# Minibinder design review: thymidylate kinase

The target was thymidylate kinase, or possibly one domain of it, from a Saprospiraceae bacterium.

Target sequence: MWNNQNLHMQRGKFIVFEGIDGSGKTTLSKMLAQELAQNGPRVHWTCEPTHNVIGKMIRSVLTHQLEMNEQSIAALYLADRMDHIQHPDYGMLHQLNAGDHVISDRYYLSSYAYHVPHVSLDWVVDANSIAANVLRPDVIFFIDIDVQTSMDRIARFRTGVDLFENEERITLVHANYQRAIEKIRHEENIVVIDGRKALDEVYAEVKRVADGVFK

Starting binder: MEEKIKVYIYKLSKNKLNYLIEIETDDIVTGIEIFKDDDGKIKVDVFEIDLNTGFVTPKKVDVEITL

All structures and binding effects described here came from computation rather than measurement.

## E33N and F55I

The first candidate changed binder E33, on strand 3, which only grazed target Q34, and F55, on strand 5, which lay against target R42 and H44. There was reason to expect stronger binding, and this became the running best.

N33 made no lasting contact. I55 kept R42 but let go of H44, as did the neighboring V56. The contacts did not explain the gain.

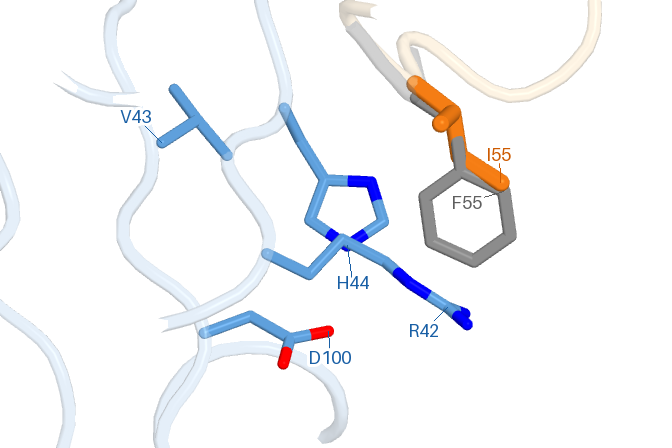
F55I near target R42, V43 and H44, with the old side chain gray, the new one orange and target residues blue. The close-ups each come from a single predicted structure, whose polar contacts are dashed; some don't hold up in repeat predictions, and the text doesn't count them.

## G31L and N52H

Neither binder G31, on strand 3, nor binder N52, in a loop, had a steady partner on the target. Mutating them was likely an improvement, and both changes were carried forward.

L31 rested on K30 and Q34 of a target helix, while H52 remained free. Binder N33 gained a hydrogen bond to Q34, and F47 took over from P58 against target Q38. Leucine plausibly covered the nonpolar stems of K30 and Q34, which glycine could not reach, though it was not tested alone.

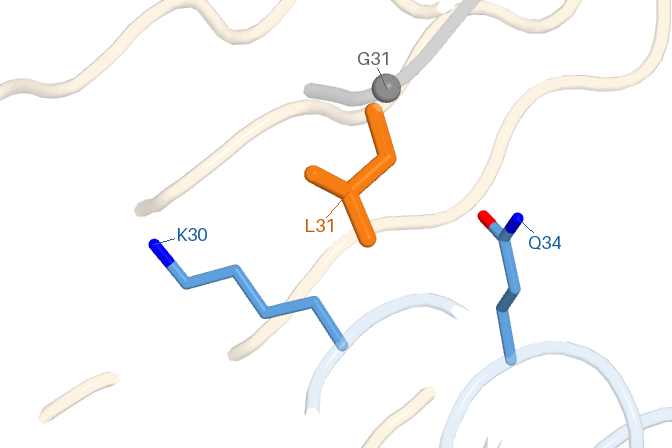
G31L beside target K30 and Q34.

## D45F and V56S

Binder D45, on strand 4, had no regular contact. V56, on strand 5, nestled against target A33, A37 and V43 and formed a backbone hydrogen bond with V43. The mutant complex was likely about as tight as the running best, which stayed in place.

The binder shifted. F45 settled on target Q34, A37 and Q38, S56 hydrogen-bonded to target H44 and W45, and binder L12 lost its hold on target L199 and D200. Gains and losses may have cancelled.

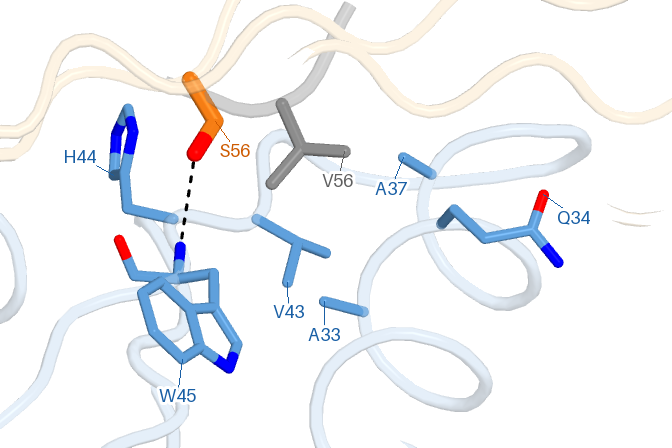
V56S among target A33, A37, V43, H44 and W45.

## Y10M and N33D

Binder Y10, on strand 1, leaned on target T27, and N33 hydrogen-bonded to target Q34. There was reason to expect weaker binding from this pair of mutations.

M10 and D33 kept the same partners, so the contacts offered no clear cause. Losing a polar group at position 10 or burying some charge at 33 might have been costly.

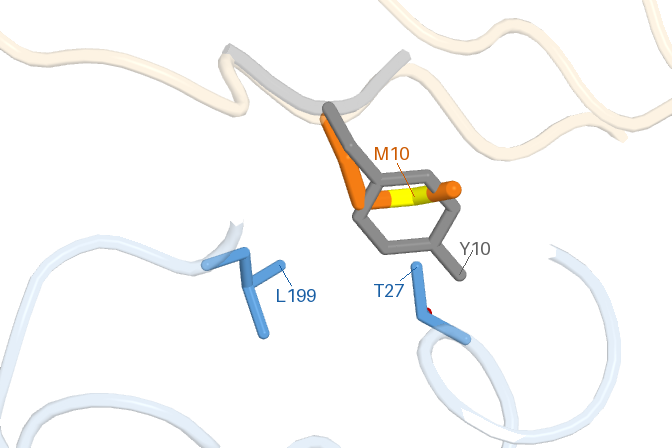
Y10M near target T27 and L199.

## D45F and K60W

This candidate put aromatic residues at binder D45 and at K60, in a loop, neither of which steadily touched the target. The change was likely a setback.

Neither ring found a partner, and binder P58 lost contact with target A37. F45 had reached the target helix alongside V56S, so its earlier packing probably depended on that shifted pose.

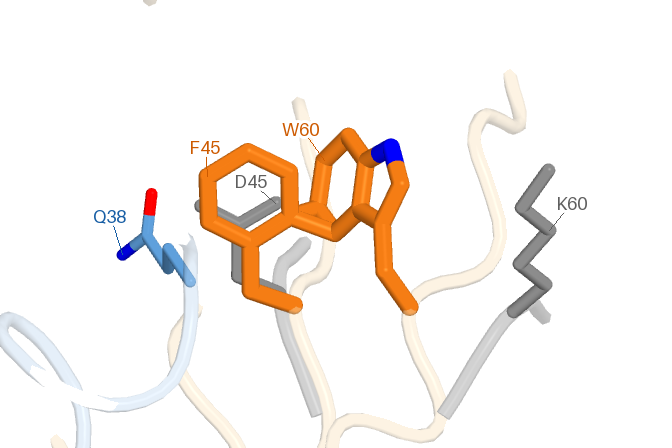
K60W and D45F, shown with target Q38.

## N33V, G54T and V56A

Binder N33 hydrogen-bonded to target Q34. On strand 5, G54 paired backbones with target W45, and V56 covered the patch of target A33, A37 and V43. The triple mutant likely formed a much looser complex than the running best.

T54 kept the pairing and added contacts with target H44, T46 and Q95. However, V33 lost the bond to Q34, A56 kept only its backbone bond, and binder L31 and L12 each lost a contact. Uncovering the nonpolar patch or adding bulk at 54 could have outweighed the gains.

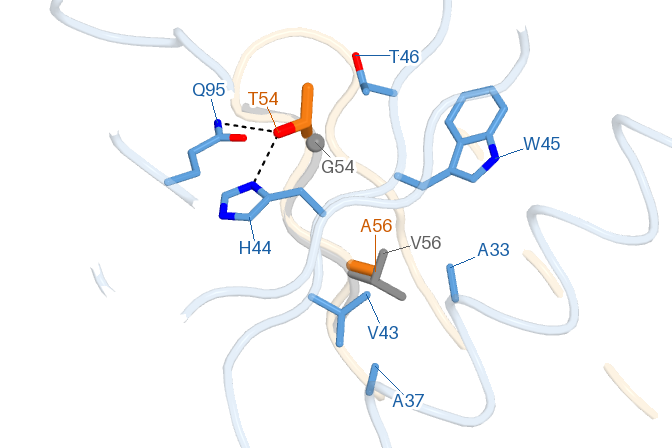
G54T and V56A along target V43 to T46, with A33, A37 and Q95.

## G54H and I55W

Binder G54 held target W45 through its backbone alone, and I55 sat against target R42. There was reason to expect far weaker binding with both enlarged.

Yet contacts multiplied. H54 reached target H44, T46, Y90 and Q95, and W55 added H44, although binder N33 lost its bond to Q34. The rings may have strained the fit between the paired strands, a cost that extra contacts would not necessarily repay.

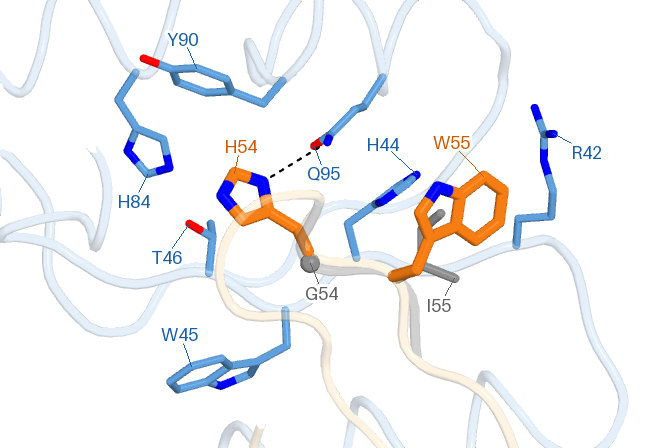
G54H and I55W near target R42, H44, W45, T46, Y90 and Q95.

## S13N, F47S and V56M

Binder S13, in a loop, hydrogen-bonded to target D200. F47, on strand 4, covered target Q34 and Q38, and V56 occupied its nonpolar patch. Together the mutations were likely a step backward.

N13 still bonded to D200. S47 bonded to Q34 but gave up Q38, and M56 traded packing on V43 for Q34. Binder N33 lost its bond to Q34 and I49 left target K30, suggesting a poorer fit along the helix.

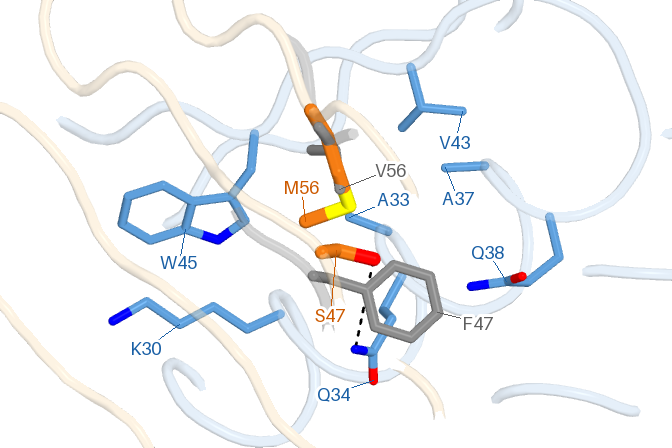
V56M and F47S near target K30, A33, Q34, A37, Q38 and V43.

## L31Y, H52L and V56Y

Binder L31 lay on target K30 and Q34, H52 had no steady partner, and V56 faced target A33, A37 and V43. The resulting complex was likely far looser than with the running best.

No reliable binding pose emerged, so new contacts could not be read. Either tyrosine may have been too large for a spot that had held an aliphatic side chain against the helix.

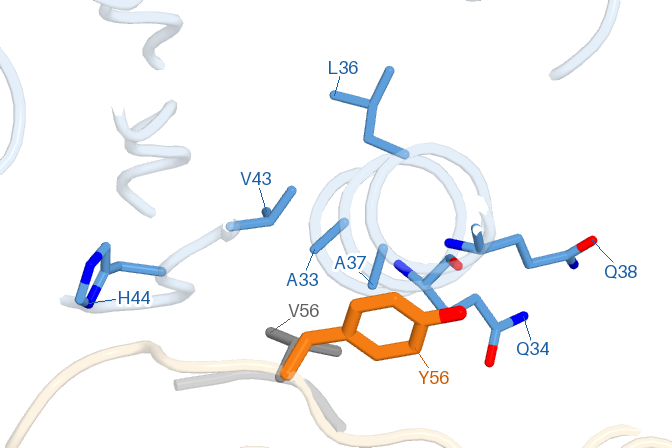
V56Y laid onto the earlier design's pose, near target A33, Q34, A37 and V43.

## L31R and I55F

These mutations replaced binder L31, against target K30 and Q34, and restored the original phenylalanine at I55, against target R42. There was reason to expect much weaker binding.

The binder could not be placed with confidence. Since the starting design had accommodated F55, arginine was the likelier culprit, perhaps because it brought a positive charge beside K30.

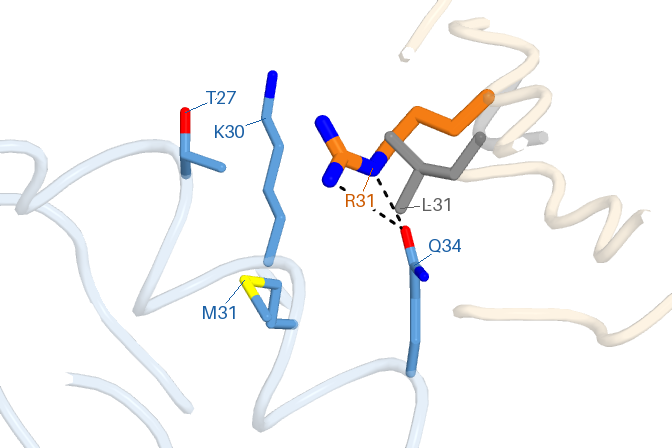
L31R near target T27, K30, M31 and Q34.

## G54Y, V56L and P58Y

All three positions lay on binder strand 5, where G54 paired with target W45, V56 met target A33, A37 and V43, and P58 touched target A37. The combination was likely a major setback.

The prediction gave no dependable pose. Three larger side chains on one strand may have kept its backbone from approaching the target's.

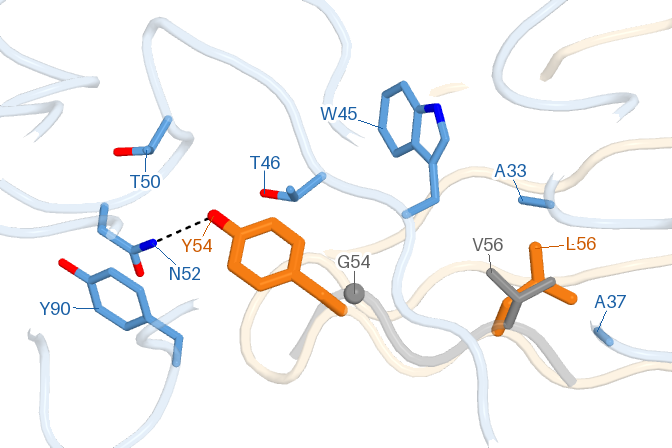
G54Y and V56L near target A33, A37, W45, T46 and Y90.

## G54W and P58Q

This candidate again changed binder G54, paired with target W45, and P58, against target A37, but retained V56. Its complex was likely much looser than that of the running best.

W54 kept the backbone bond and spread over target H44, W45, T46 and H51, while Q58 merely brushed target Q38. Losing proline's rigidity may have mattered. Still, every replacement of G54 had accompanied a large predicted loss, which suggested that the strand fitted best with no side chain there.

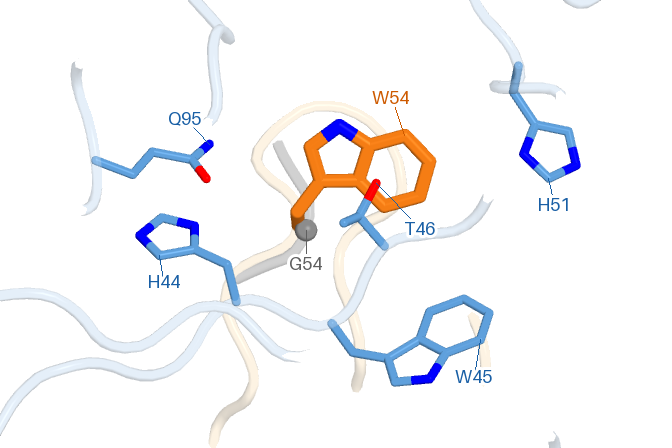
G54W among target H44, W45, T46, H51 and Q95.

## L51M, T53N and V56F

In the loop before strand 5, binder L51 rested on target W45 and T53 made a backbone hydrogen bond to target H44. V56 sat on target A33, A37 and V43. There was reason to expect that these mutations greatly weakened binding.

No trustworthy pose was found. Phenylalanine may have overfilled the space at 56, as suspected for tyrosine, but the loop changes could not be excluded.

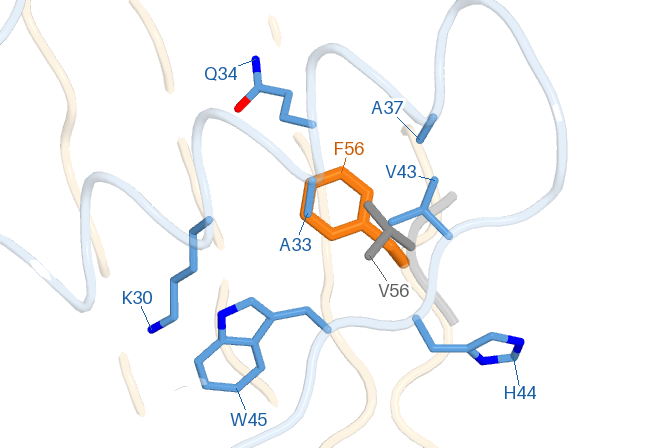
V56F among target A33, Q34, A37, V43, H44 and W45.

## L20G and L51Y

Binder L20, on strand 2, only skimmed target T27, M31 and Q34, while L51 lay against target W45. Changing both was likely a large step backward.

G20 made no steady contact, Y51 kept W45 and added target H51, and binder I49 slipped off target K30. These modest changes hardly accounted for the result. Glycine is a poor strand former and may have destabilized the binder's sheet.

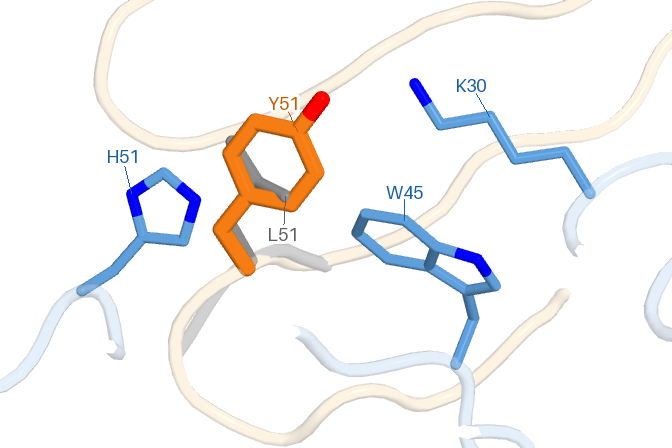
L51Y near target K30, W45 and H51.

## Y10L and S13D

Binder Y10 was in contact with target T27, and S13 hydrogen-bonded to target D200. The complex bearing both mutations was likely looser than with the running best.

L10 still touched T27, but D13 replaced the hydrogen bond with a negative charge close to D200. Binder L12 also lost its backbone bond to target L199. Repulsion between the aspartates was a plausible cause, though L10 may have contributed.

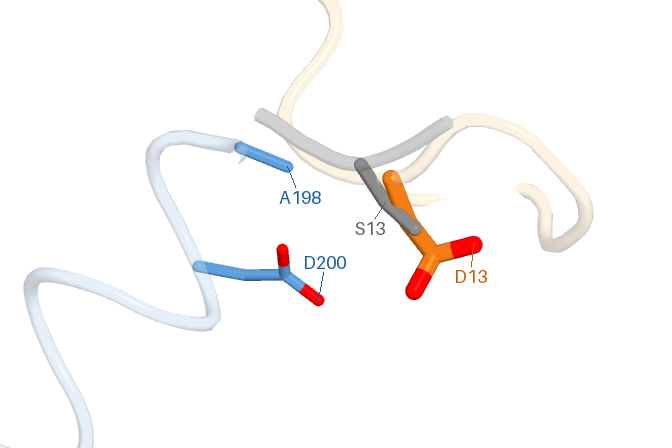
S13D beside target A198 and D200.

## L12F and V56M

Binder L12, in a loop, lay on target M31 and L199 and made backbone bonds with L199 and D200. V56 covered target A33, A37 and V43. There was reason to expect weaker binding here.

F12 reached further, to target T27 and Y203, but both its backbone bonds vanished, as did the bond from binder S13 to D200. M56 exchanged A37 for H44. Binder D45 gained bonds to target Q34 and Q38, while N33 and I49 lost their hold on that helix. The ring may have pried the loop away.

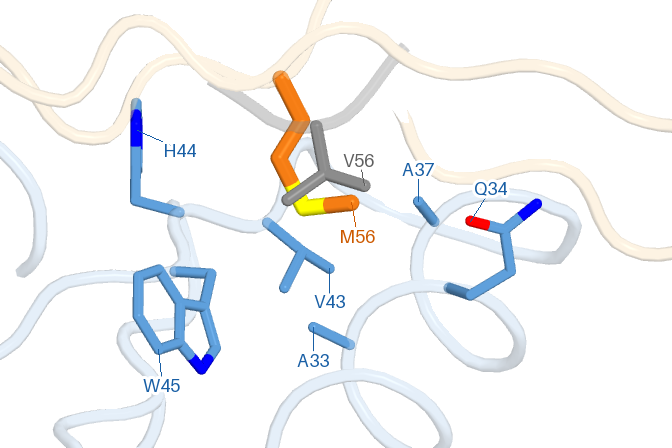
V56M near target A33, Q34, A37, V43 and H44.

## Y10K, L12I and V29I

Binder Y10 leaned on target T27, L12 anchored its loop at target M31, L199 and D200, and V29, on strand 3, had no steady contact. These mutations were likely an improvement, and the candidate became the running best.

K10 both touched T27 and hydrogen-bonded to it. I12 preserved the backbone bonds and added packing on D200. I29 just grazed target K30 and W45, while binder I49 left K30 and H52 gained a bond to target N52. Adding a polar contact without disturbing the loop probably helped, although no mutation was isolated.

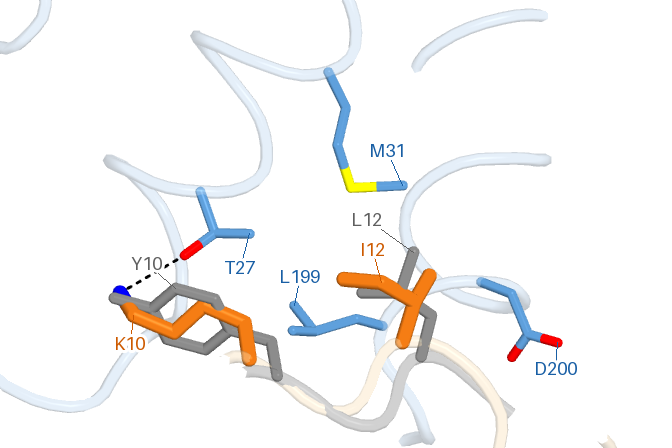
L12I and Y10K near target T27, M31, L199 and D200.

## The overall best design

The best design carried Y10K, L12I, V29I, G31L, E33N, N52H and F55I. It had a confidently modelled interface and was predicted to bind far better than the starting binder.

Final sequence: MEEKIKVYIKKISKNKLNYLIEIETDDIITLINIFKDDDGKIKVDVFEIDLHTGIVTPKKVDVEITL

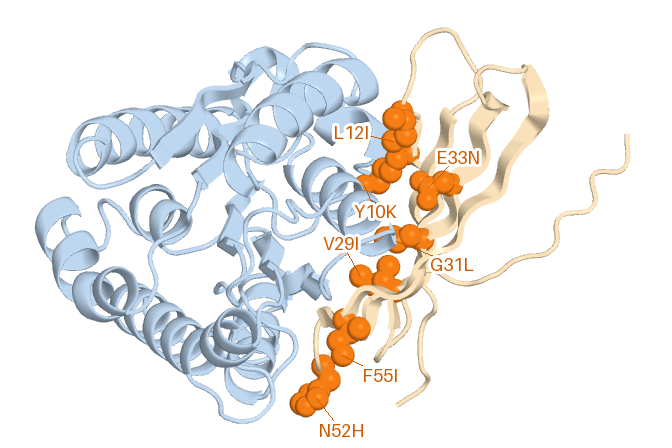
The final complex, with the target pale blue, the binder pale orange and side chains that differ from the start as orange spheres.

## What the target wants from a binder

Mutations were always tested in groups, so preferences at single positions remained inferences. The predictions favored a binder strand paired closely with target V43 to W45. That meant glycine at binder position 54, isoleucine at 55 against target R42 and H44, and compact valine at 56 on target A33, A37 and V43. Every larger residue at 56 accompanied a predicted loss, and serine broke even only with F45 and a shifted pose.

Along the target helix, the predictions favored nonpolar cover from binder L31 and F47 over K30, Q34 and Q38, with neutral N33 bonding to Q34. Binder E22, never varied, formed a salt bridge with K30. Nearby, binder I49 and L51 ended up against target W45 and H51 respectively, and binder H52 against target N52 and Y90.

At the other anchor, the predictions favored lysine at binder position 10 bonding to target T27, an aliphatic residue at 12 that preserved the backbone bonds to target L199 and D200, and serine at 13 bonding to D200. They disfavored like charges beside target K30 or D200, glycine at binder position 20, and bulky rings at 12, 54 or 56, even where those rings added contacts.